# An acidic and aromatic surface for a SUMO protein's helix and strand

An arginine gave this site its character. It sat on a helix of the target, a small ubiquitin-related modifier (SUMO) from Metazoa, and it offered a binder a positive charge next to a much greasier strand. SUMO proteins are attached to other proteins and change what those proteins interact with.

Target sequence: MAEEKKSDEHINLKVTGQDGSVVHFKIKKNTPLRKLMSAYCERTGVKMGSMRFRFDGQPINETDTPSQLDMEDGDAIDVFQQQTGGHFKYFMKS

Starting design, a 71-residue protein: EYFMFELLDYYLYLLYELYAYLSPAEFRRRRRRVRRRLRRRFRRNGYDFDMYDDYDENGRPEFIVSYSRIQ

Here is the predicted structure of the unmutated complex.
């Protein structure tokens, strides 16, 4: 039994990669999502800043919180590799 | 899997409550033990588990939990 009140409530979020991978997170609704993004990068061994995170198609800002974005339990965040440059080699080689 | 998630909720609640009463060193010791117990329990249930210990802008503890199925 929990005496969970307002800001102590945690929510469950999923972070889905383009490869179909899913990492589950449980964080407080007032936790800045930068911390989720940082934890994701540390866990997966990638550099902070090499990935873009989106919720409902919109980029997530460092200071956004689940509460501010009106996230609900079980919502998904999509993660993408940040492009570092164009690759036209294959297209030109054909 | 049901019991494991209930245990997680219980330990998170406990750590948030104990923060106000324990010395910093004792709190860190408790947090470390809780993390190890949860990691073991989740692994037995087929999950890799991590808990990141951090602090919010007001200096209060802020736990971020992540887990994923072991392939």

That arginine was Arg43 of the target. In the starting design, the binder's Asp50 formed a salt bridge with it, Ser66 and Ser68 hydrogen-bonded to it, and the backbone of Asp48 did the same. The binder's second strand ran beside the target's strand, with backbone hydrogen bonds from Val65 to Lys26 and from Tyr67 to His24. Lysines supplied the rest of the charge: Asp9 paired with Lys26, while Asp54 and Glu62 paired with Lys35.

All the structures and shifts in binding described here came from a computer model; none was observed in an experiment. Each mutant was compared with the parent sequence, the best design up to that point. Its replacements were carried forward only if it scored above that parent.

## The paired strands and the ends of the site

The first mutant combined Asp50→Asn and Tyr67→Ala, and by the model it was less likely to bind than the parent sequence. Asp50 had held the salt bridge with Arg43, while Tyr67 had packed on His24 as well as bonding to it through its backbone. The model found no reliable placement for the mutant, so its new contacts could not be read. Asparagine has no charge to offer an arginine, which probably contributed, but the two effects could not be separated.

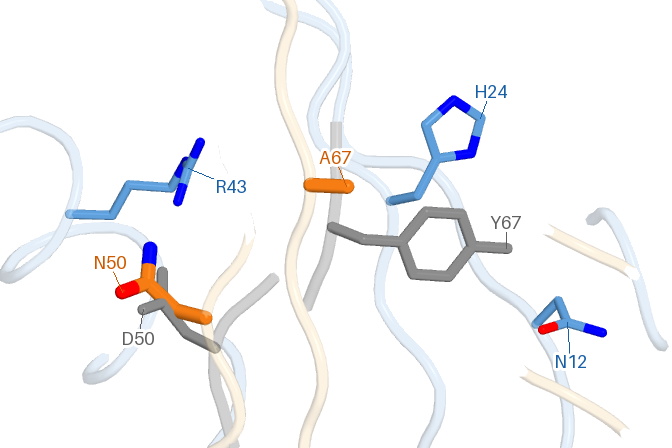
Close-up of Tyr67→Ala and Asp50→Asn near the target's Asn12, His24 and Arg43, with the old side chains gray, the new ones orange and the target's residues blue. Dashes in these pictures mark polar contacts in a single prediction; the discussion ignores those that don't recur across predictions.

Three replacements came next: Tyr55→Lys, Arg60→Ser and Glu62→Trp. This mutant scored below the parent. Glu62 had been busy, packing on Thr31, hydrogen-bonding to it and pairing with Lys35. Tyr55 had reached Lys35 through its backbone, and Arg60 had no steady contact with the target. The mutant's own pose was unreliable. One likely factor was charge near Lys35, where a negative side chain was lost and a positive one added.

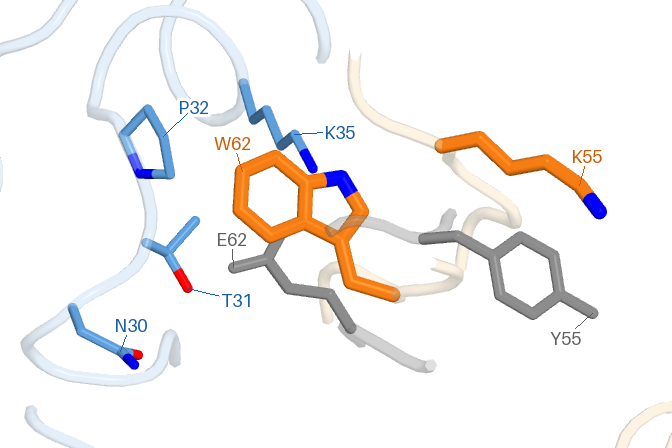
Close-up of Glu62→Trp and Tyr55→Lys, laid onto the earlier design's pose, with the target's Asn30, Thr31, Pro32 and Lys35.

With Tyr16→Phe, Phe49→Ile and Ile64→Leu, the mutant was again less likely to bind, by the model. Tyr16 had packed on His10 and Lys28, and Ile64 on Phe25, Ile27 and Lys35, while Phe49 had only grazed Arg43. All three replacements were nonpolar and fairly close in size to the originals, so simple chemistry gave no clear reason. Without a dependable pose, the contacts did not explain the result either.

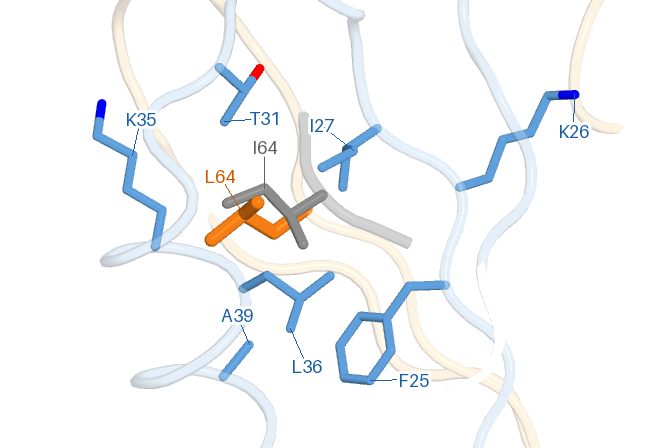
Close-up of Ile64→Leu, laid onto the earlier design's pose, with the target's Phe25, Lys26, Ile27, Thr31, Lys35, Leu36 and Ala39.

Another triple mutant carried Leu12→Val, Tyr16→Ala and Tyr67→Gln. It scored below the parent sequence. In the parent, Leu12 had packed on Lys26, Tyr16 on His10 and Lys28, and Tyr67 on His24. The model could not place the mutant with any certainty. Two aromatic rings and some nonpolar bulk had gone at once, a plausible cause, though no single position could be blamed.

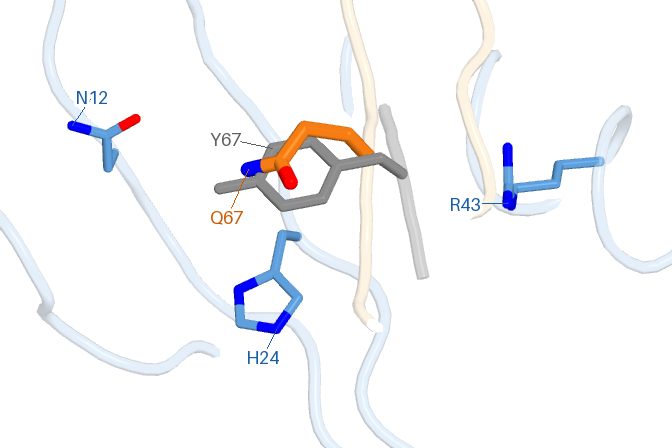
Close-up of Tyr67→Gln, laid onto the earlier design's pose, with the target's Asn12, His24 and Arg43.

## The lysines around the site

Tyr16→Ala then appeared with Asp54→Ser and Glu62→Gln, and the model rated this mutant less likely to bind too. Asp54 and Glu62 had both made salt bridges with Lys35, and both replacements were uncharged. The loss of negative charge around that lysine probably mattered. Still, Tyr16 had been changed as well, and the uncertain pose left the shares unknown.

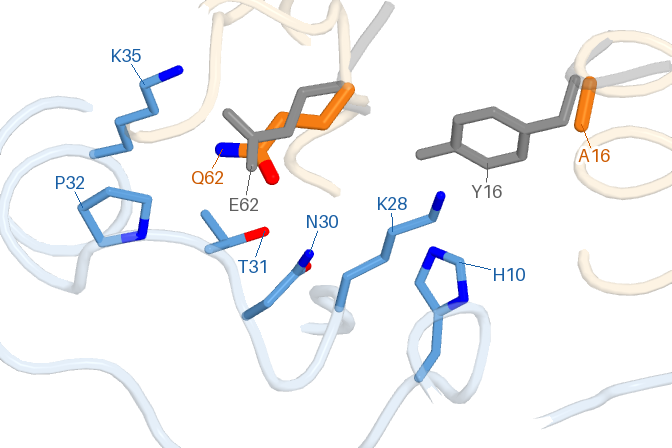
Close-up of Glu62→Gln and Tyr16→Ala, laid onto the earlier design's pose, with the target's His10, Lys28, Asn30, Thr31, Pro32 and Lys35.

Tyr16→Lys was tested alone, and it scored below the parent. This isolated the position: tyrosine had packed on His10 and Lys28, and lysine in its place left the model without a trustworthy pose. The likely reason was the loss of the aromatic ring, which fits the alanine mutants as well. The phenylalanine mutant kept a ring, but its two companion replacements clouded that comparison.

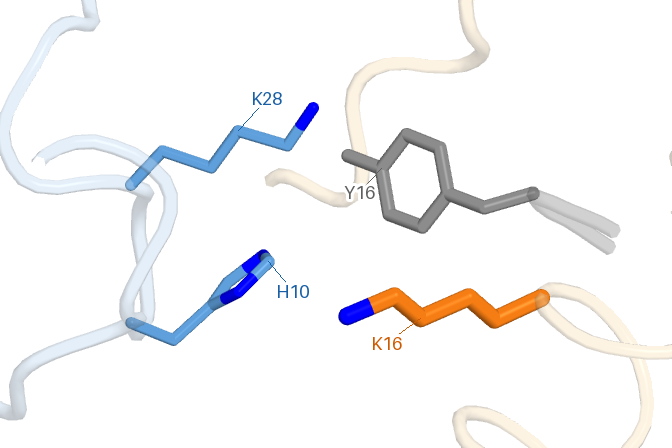
Close-up of Tyr16→Lys with the target's His10 and Lys28.

Tyr55→Arg and Ser68→Pro were combined in a mutant that was less likely to bind, by the model. Tyr55 had bonded to Lys35 through its backbone, while Ser68 had packed on Val23 and hydrogen-bonded to Arg43. No firm pose emerged for the pair. Arginine would have brought a second positive charge towards Lys35, one possible reason, but proline's part could not be separated from it.

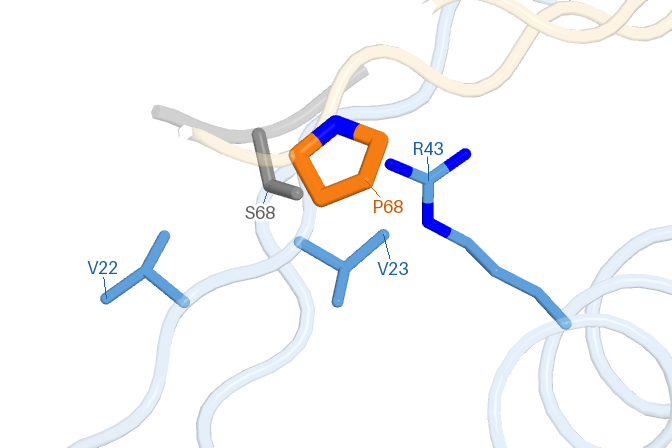
Close-up of Ser68→Pro, laid onto the earlier design's pose, with the target's Val22, Val23 and Arg43.

Next came Glu62→Gln with Ile64→Asp, and this mutant also fell below the parent sequence. Ile64 had lain against Phe25, Ile27 and Lys35, and Glu62 had held its charge pair with Lys35. The new interface could not be resolved. A charged aspartate probably suited the nonpolar surface of Phe25 and Ile27 poorly, although the loss of charge at Glu62 may also have counted.

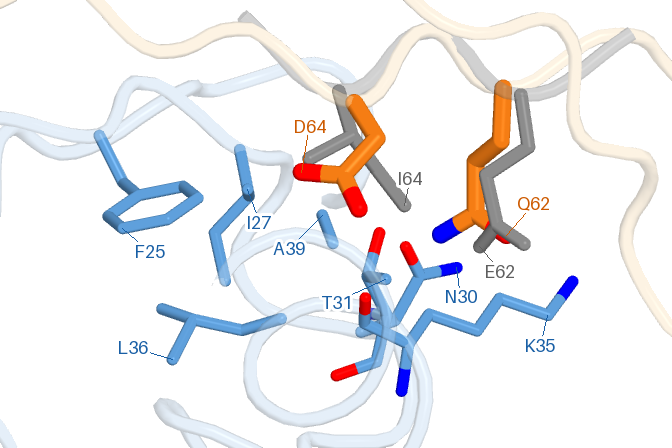
Close-up of Ile64→Asp and Glu62→Gln, laid onto the earlier design's pose, with the target's Phe25, Ile27, Asn30, Thr31, Lys35, Leu36 and Ala39.

## The loop beside the helix, and the Val23 end

Tyr52→Thr was a single replacement in the loop, and it scored far above the parent. Tyr52 had packed on Ala39 and Glu42 of the target's helix; Thr52 made no steady contact with the target at all. The contacts therefore did not explain the gain. They showed only that a contact could be given up here without a predicted penalty. Thr52 was carried forward in the new parent sequence.

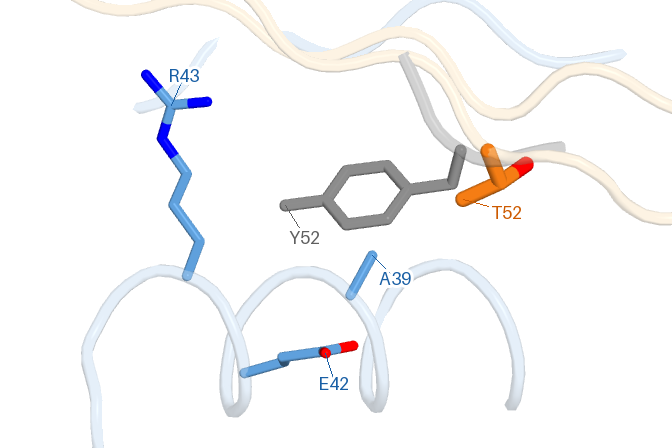
Close-up of Tyr52→Thr with the target's Ala39, Glu42 and Arg43.

On that new parent, Leu14→Tyr and Ser68→Glu were made together, and the mutant was far less likely to bind, by the model. Leu14 had no steady contact with the target, whereas Ser68 had packed on Val23 and hydrogen-bonded to Arg43. The pose could not be trusted. Glutamate is larger than serine and charged, so it may have suited Val23 badly, even with Arg43 close by.

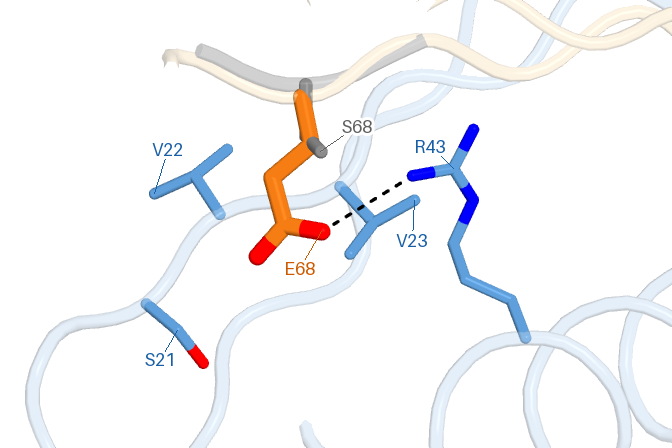
Close-up of Ser68→Glu, from the mutant that also carried Leu14→Tyr, with the target's Ser21, Val22, Val23 and Arg43.

Ser68→Glu returned with Arg28→Glu and Phe63→Leu. This mutant, too, scored far below the parent. Arg28 had not touched the target steadily, and Phe63 had only brushed His10, Lys26 and Ile27. Ser68 was again the replaced residue with the firmest contacts, and the model again gave no clear interface. The same misfit of a larger, charged side chain at Val23 was a reasonable suspicion, not a demonstrated cause.

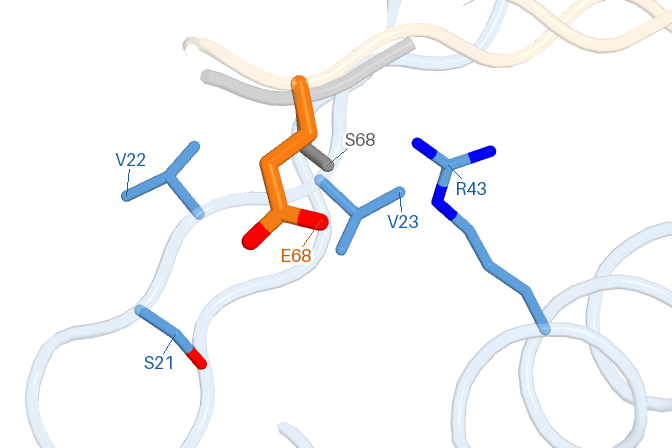
Close-up of Ser68→Glu, from the mutant that also carried Arg28→Glu and Phe63→Leu, with the target's Ser21, Val22, Val23 and Arg43.

## Positions at the margin and beyond it

Phe5→Glu, made alone on the first helix, gave a mutant less likely to bind, by the model. Neither side chain had a steady contact with the target. The backbone of the binder's Pro61 even gained a hydrogen bond to Lys28. The contacts gave no reason for the drop. Swapping a greasy side chain for a charged one may have disturbed the binder itself, but that was not shown.

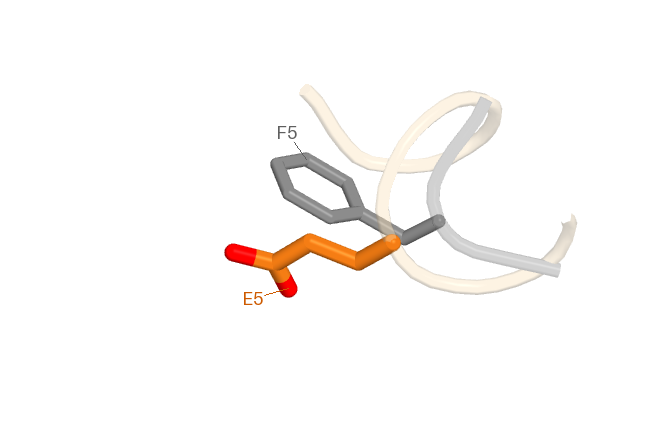
Close-up of Phe5→Glu; no target residue is close enough to be drawn.

Phe49→Ile, now by itself, scored below the parent sequence. Both side chains only skimmed Arg43, and Pro61 again gained its backbone bond to Lys28. Nothing in the contacts accounted for the loss. The result did suggest that this replacement could have contributed to the earlier drop, when it was made alongside changes at Tyr16 and Ile64.

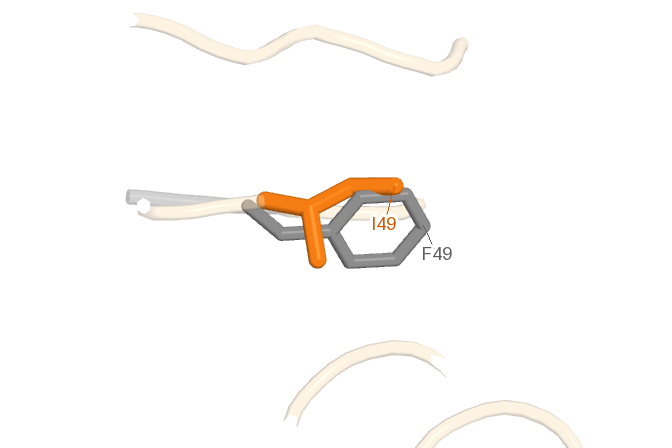
Close-up of Phe49→Ile; no target residue is close enough to be drawn.

Arg30→Ala and Arg41→Ile changed two residues of the second helix, and the model placed the mutant below its parent. Neither position touched the target before or after. Elsewhere, however, Asp50 lost its salt bridge with Arg43, while Ser66 came to pack on that arginine. The lost charge pair was a plausible reason, though how such distant replacements caused it was unclear.

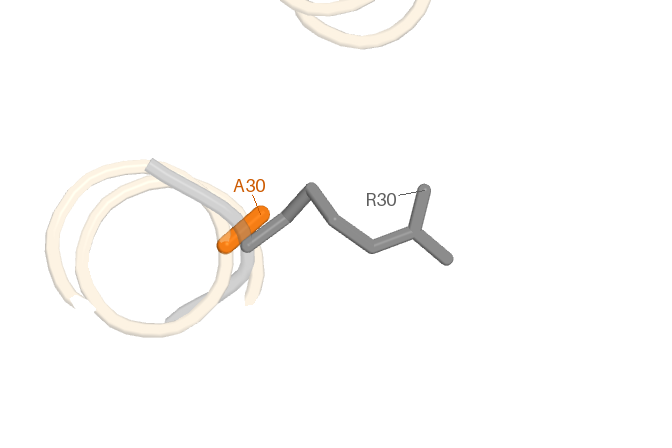
Close-up of Arg30→Ala; no target residue is close enough to be drawn.

## Lys26 and the pairing of the strands

Asp9→Lys, Tyr55→Trp and Tyr67→Phe were combined, and the mutant was far less likely to bind, by the model. Asp9 had paired with Lys26, so lysine there set like charge against like, the most obvious problem. Tyr55 had bonded to Lys35 and Tyr67 to His24, both through their backbones. With no reliable pose, the effects of the two aromatic replacements remained unknown.

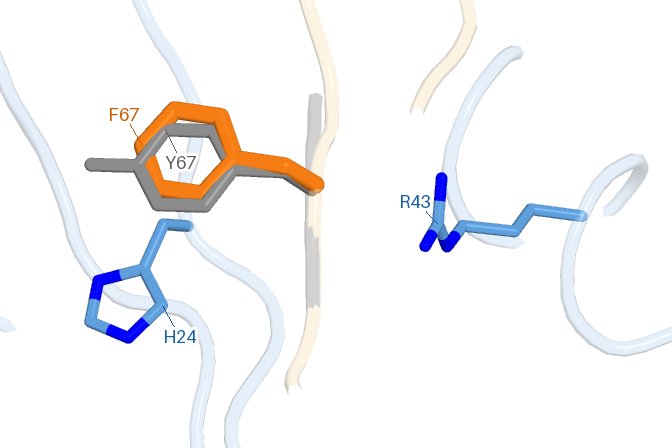
Close-up of Tyr67→Phe, laid onto the earlier design's pose, with the target's His24 and Arg43.

Leu7→Thr was a lone replacement on the first helix, and it scored below the parent. Leucine had no steady contact with the target, and neither did threonine. The interface offered no explanation. Leu7 may have supported the binder's own packing, since threonine is smaller and more polar, but the contacts could not confirm it.

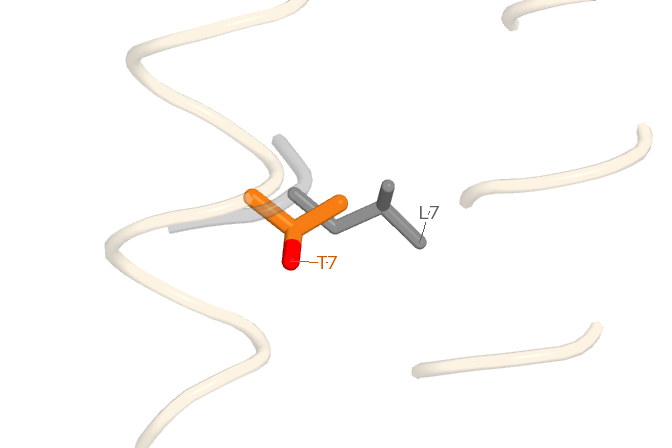
Close-up of Leu7→Thr; no target residue is close enough to be drawn.

In the following mutant, Phe42→Tyr, Val65→Thr and Ser68→Glu were made at once, and the predicted binding was far worse than the parent's. Phe42 had made no steady contact. Val65 had packed on Lys26 and shared a backbone hydrogen bond with it, and Ser68 had kept its place by Val23 and Arg43. The pose was again unclear. Ser68→Glu was common to three mutants with large drops, which made it the leading suspect, but it was never tested alone.

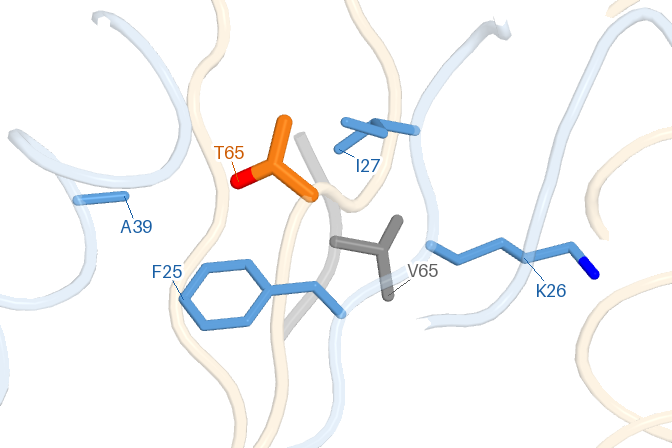
Close-up of Val65→Thr, from the mutant that also carried Phe42→Tyr and Ser68→Glu, laid onto the earlier design's pose, with the target's Phe25, Lys26, Ile27 and Ala39.

Val65→Thr was then joined by Tyr19→Phe and Arg41→Ile, and this mutant scored above the parent. Thr65 kept the backbone pairing with Lys26 but lost valine's packing on it, and Leu12 stopped packing there too. Pro61 gained its bond to Lys28, yet the same gain had accompanied weaker predictions before. Residues 19 and 41 made no steady contact with the target, so the improvement had no clear source. All three replacements entered the parent sequence.

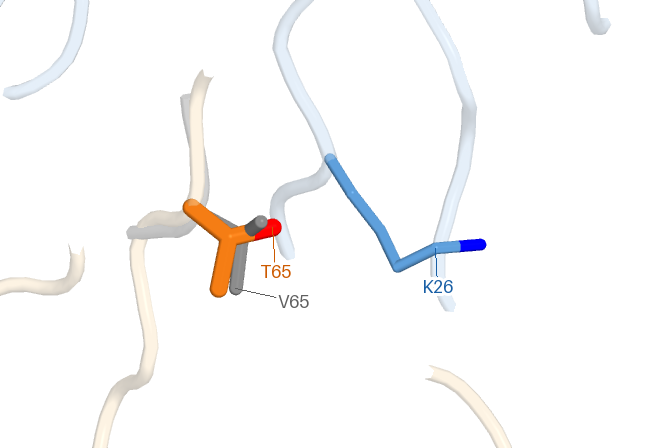
Close-up of Val65→Thr, from the mutant that also carried Tyr19→Phe and Arg41→Ile, with the target's Lys26.

Glu17→Tyr and Phe63→Leu followed, and the mutant was more likely to bind than its parent, by the model. Residue 17 had no steady contact with either side chain. Leu63 still grazed His10 and Lys26 but no longer Ile27, and Pro61 lost its bond to Lys28. The contacts, if anything, had thinned, so they did not explain the gain. Both replacements were kept.

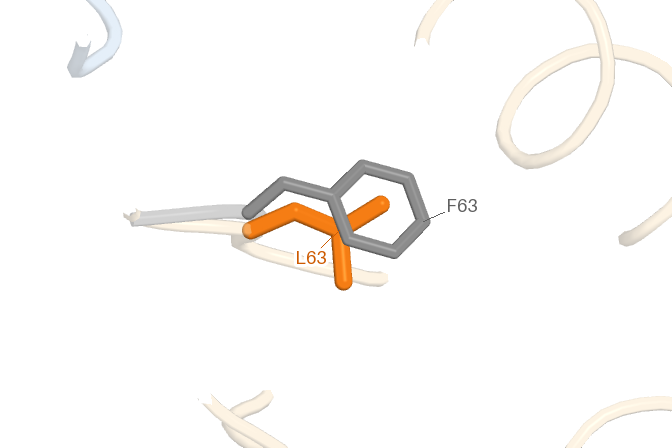
Close-up of Phe63→Leu; no target residue is close enough to be drawn.

## The final complex

That mutant was the best design of the run, and it scored far above the starting one. It carried Tyr52→Thr, Tyr19→Phe, Arg41→Ile, Val65→Thr, Glu17→Tyr and Phe63→Leu.

Final design: EYFMFELLDYYLYLLYYLFAYLSPAEFRRRRRRVRRRLRRIFRRNGYDFDMTDDYDENGRPELITSYSRIQ

In its predicted complex, the salt bridges to Lys26, Lys35 and Arg43 were all present, and Leu12 once more packed on Lys26. Ile64 reached Thr31 as well as Phe25, Ile27 and Lys35.

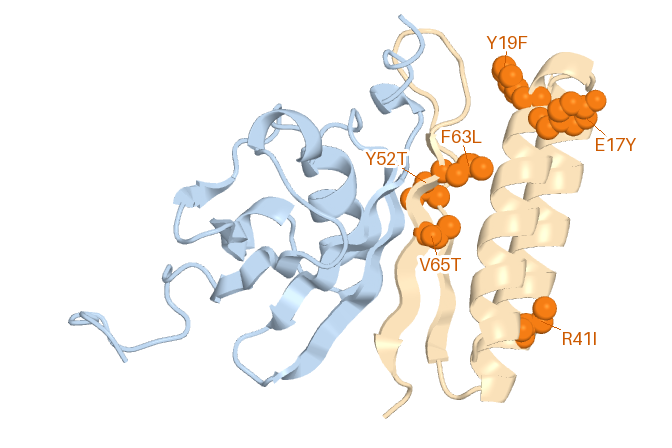
The whole final complex, with the target pale blue, the binder pale orange and the side chains that differ from the start shown as orange spheres.

## What this target wants from a binder

The predictions favored negative charge opposite the target's basic residues: Asp9 at Lys26, Asp54 and Glu62 at Lys35, and Asp50 at Arg43. Every mutant that neutralized or reversed one of these scored lower, though always alongside other replacements. Adding positive charge near these residues is best avoided.

They also favored an aromatic side chain at position 16, against His10 and Lys28. Lysine failed to match tyrosine there even as a lone replacement. Position 64 appeared to need a nonpolar side chain for Phe25 and Ile27, and isoleucine was the safest choice, although neither leucine nor aspartate was tested alone. Tyr67, beside His24, and Tyr55, bonded to Lys35 through its backbone, were also best left alone; every mutant that changed them scored lower, always in combination.

At position 68, by Val23 and Arg43, the predictions favored small, polar serine and gave reason to avoid glutamate. Position 65 tolerated threonine, which preserved the backbone pairing with Lys26.

Finally, more contact was not always better. Replacing Tyr52 with threonine removed packing on the helix yet brought a large predicted gain. Conversely, Phe5, Leu7 and Phe49 made little or no contact, yet their lone replacements by glutamate, threonine and isoleucine were predicted to weaken binding. Such positions deserve the same caution as the interface itself.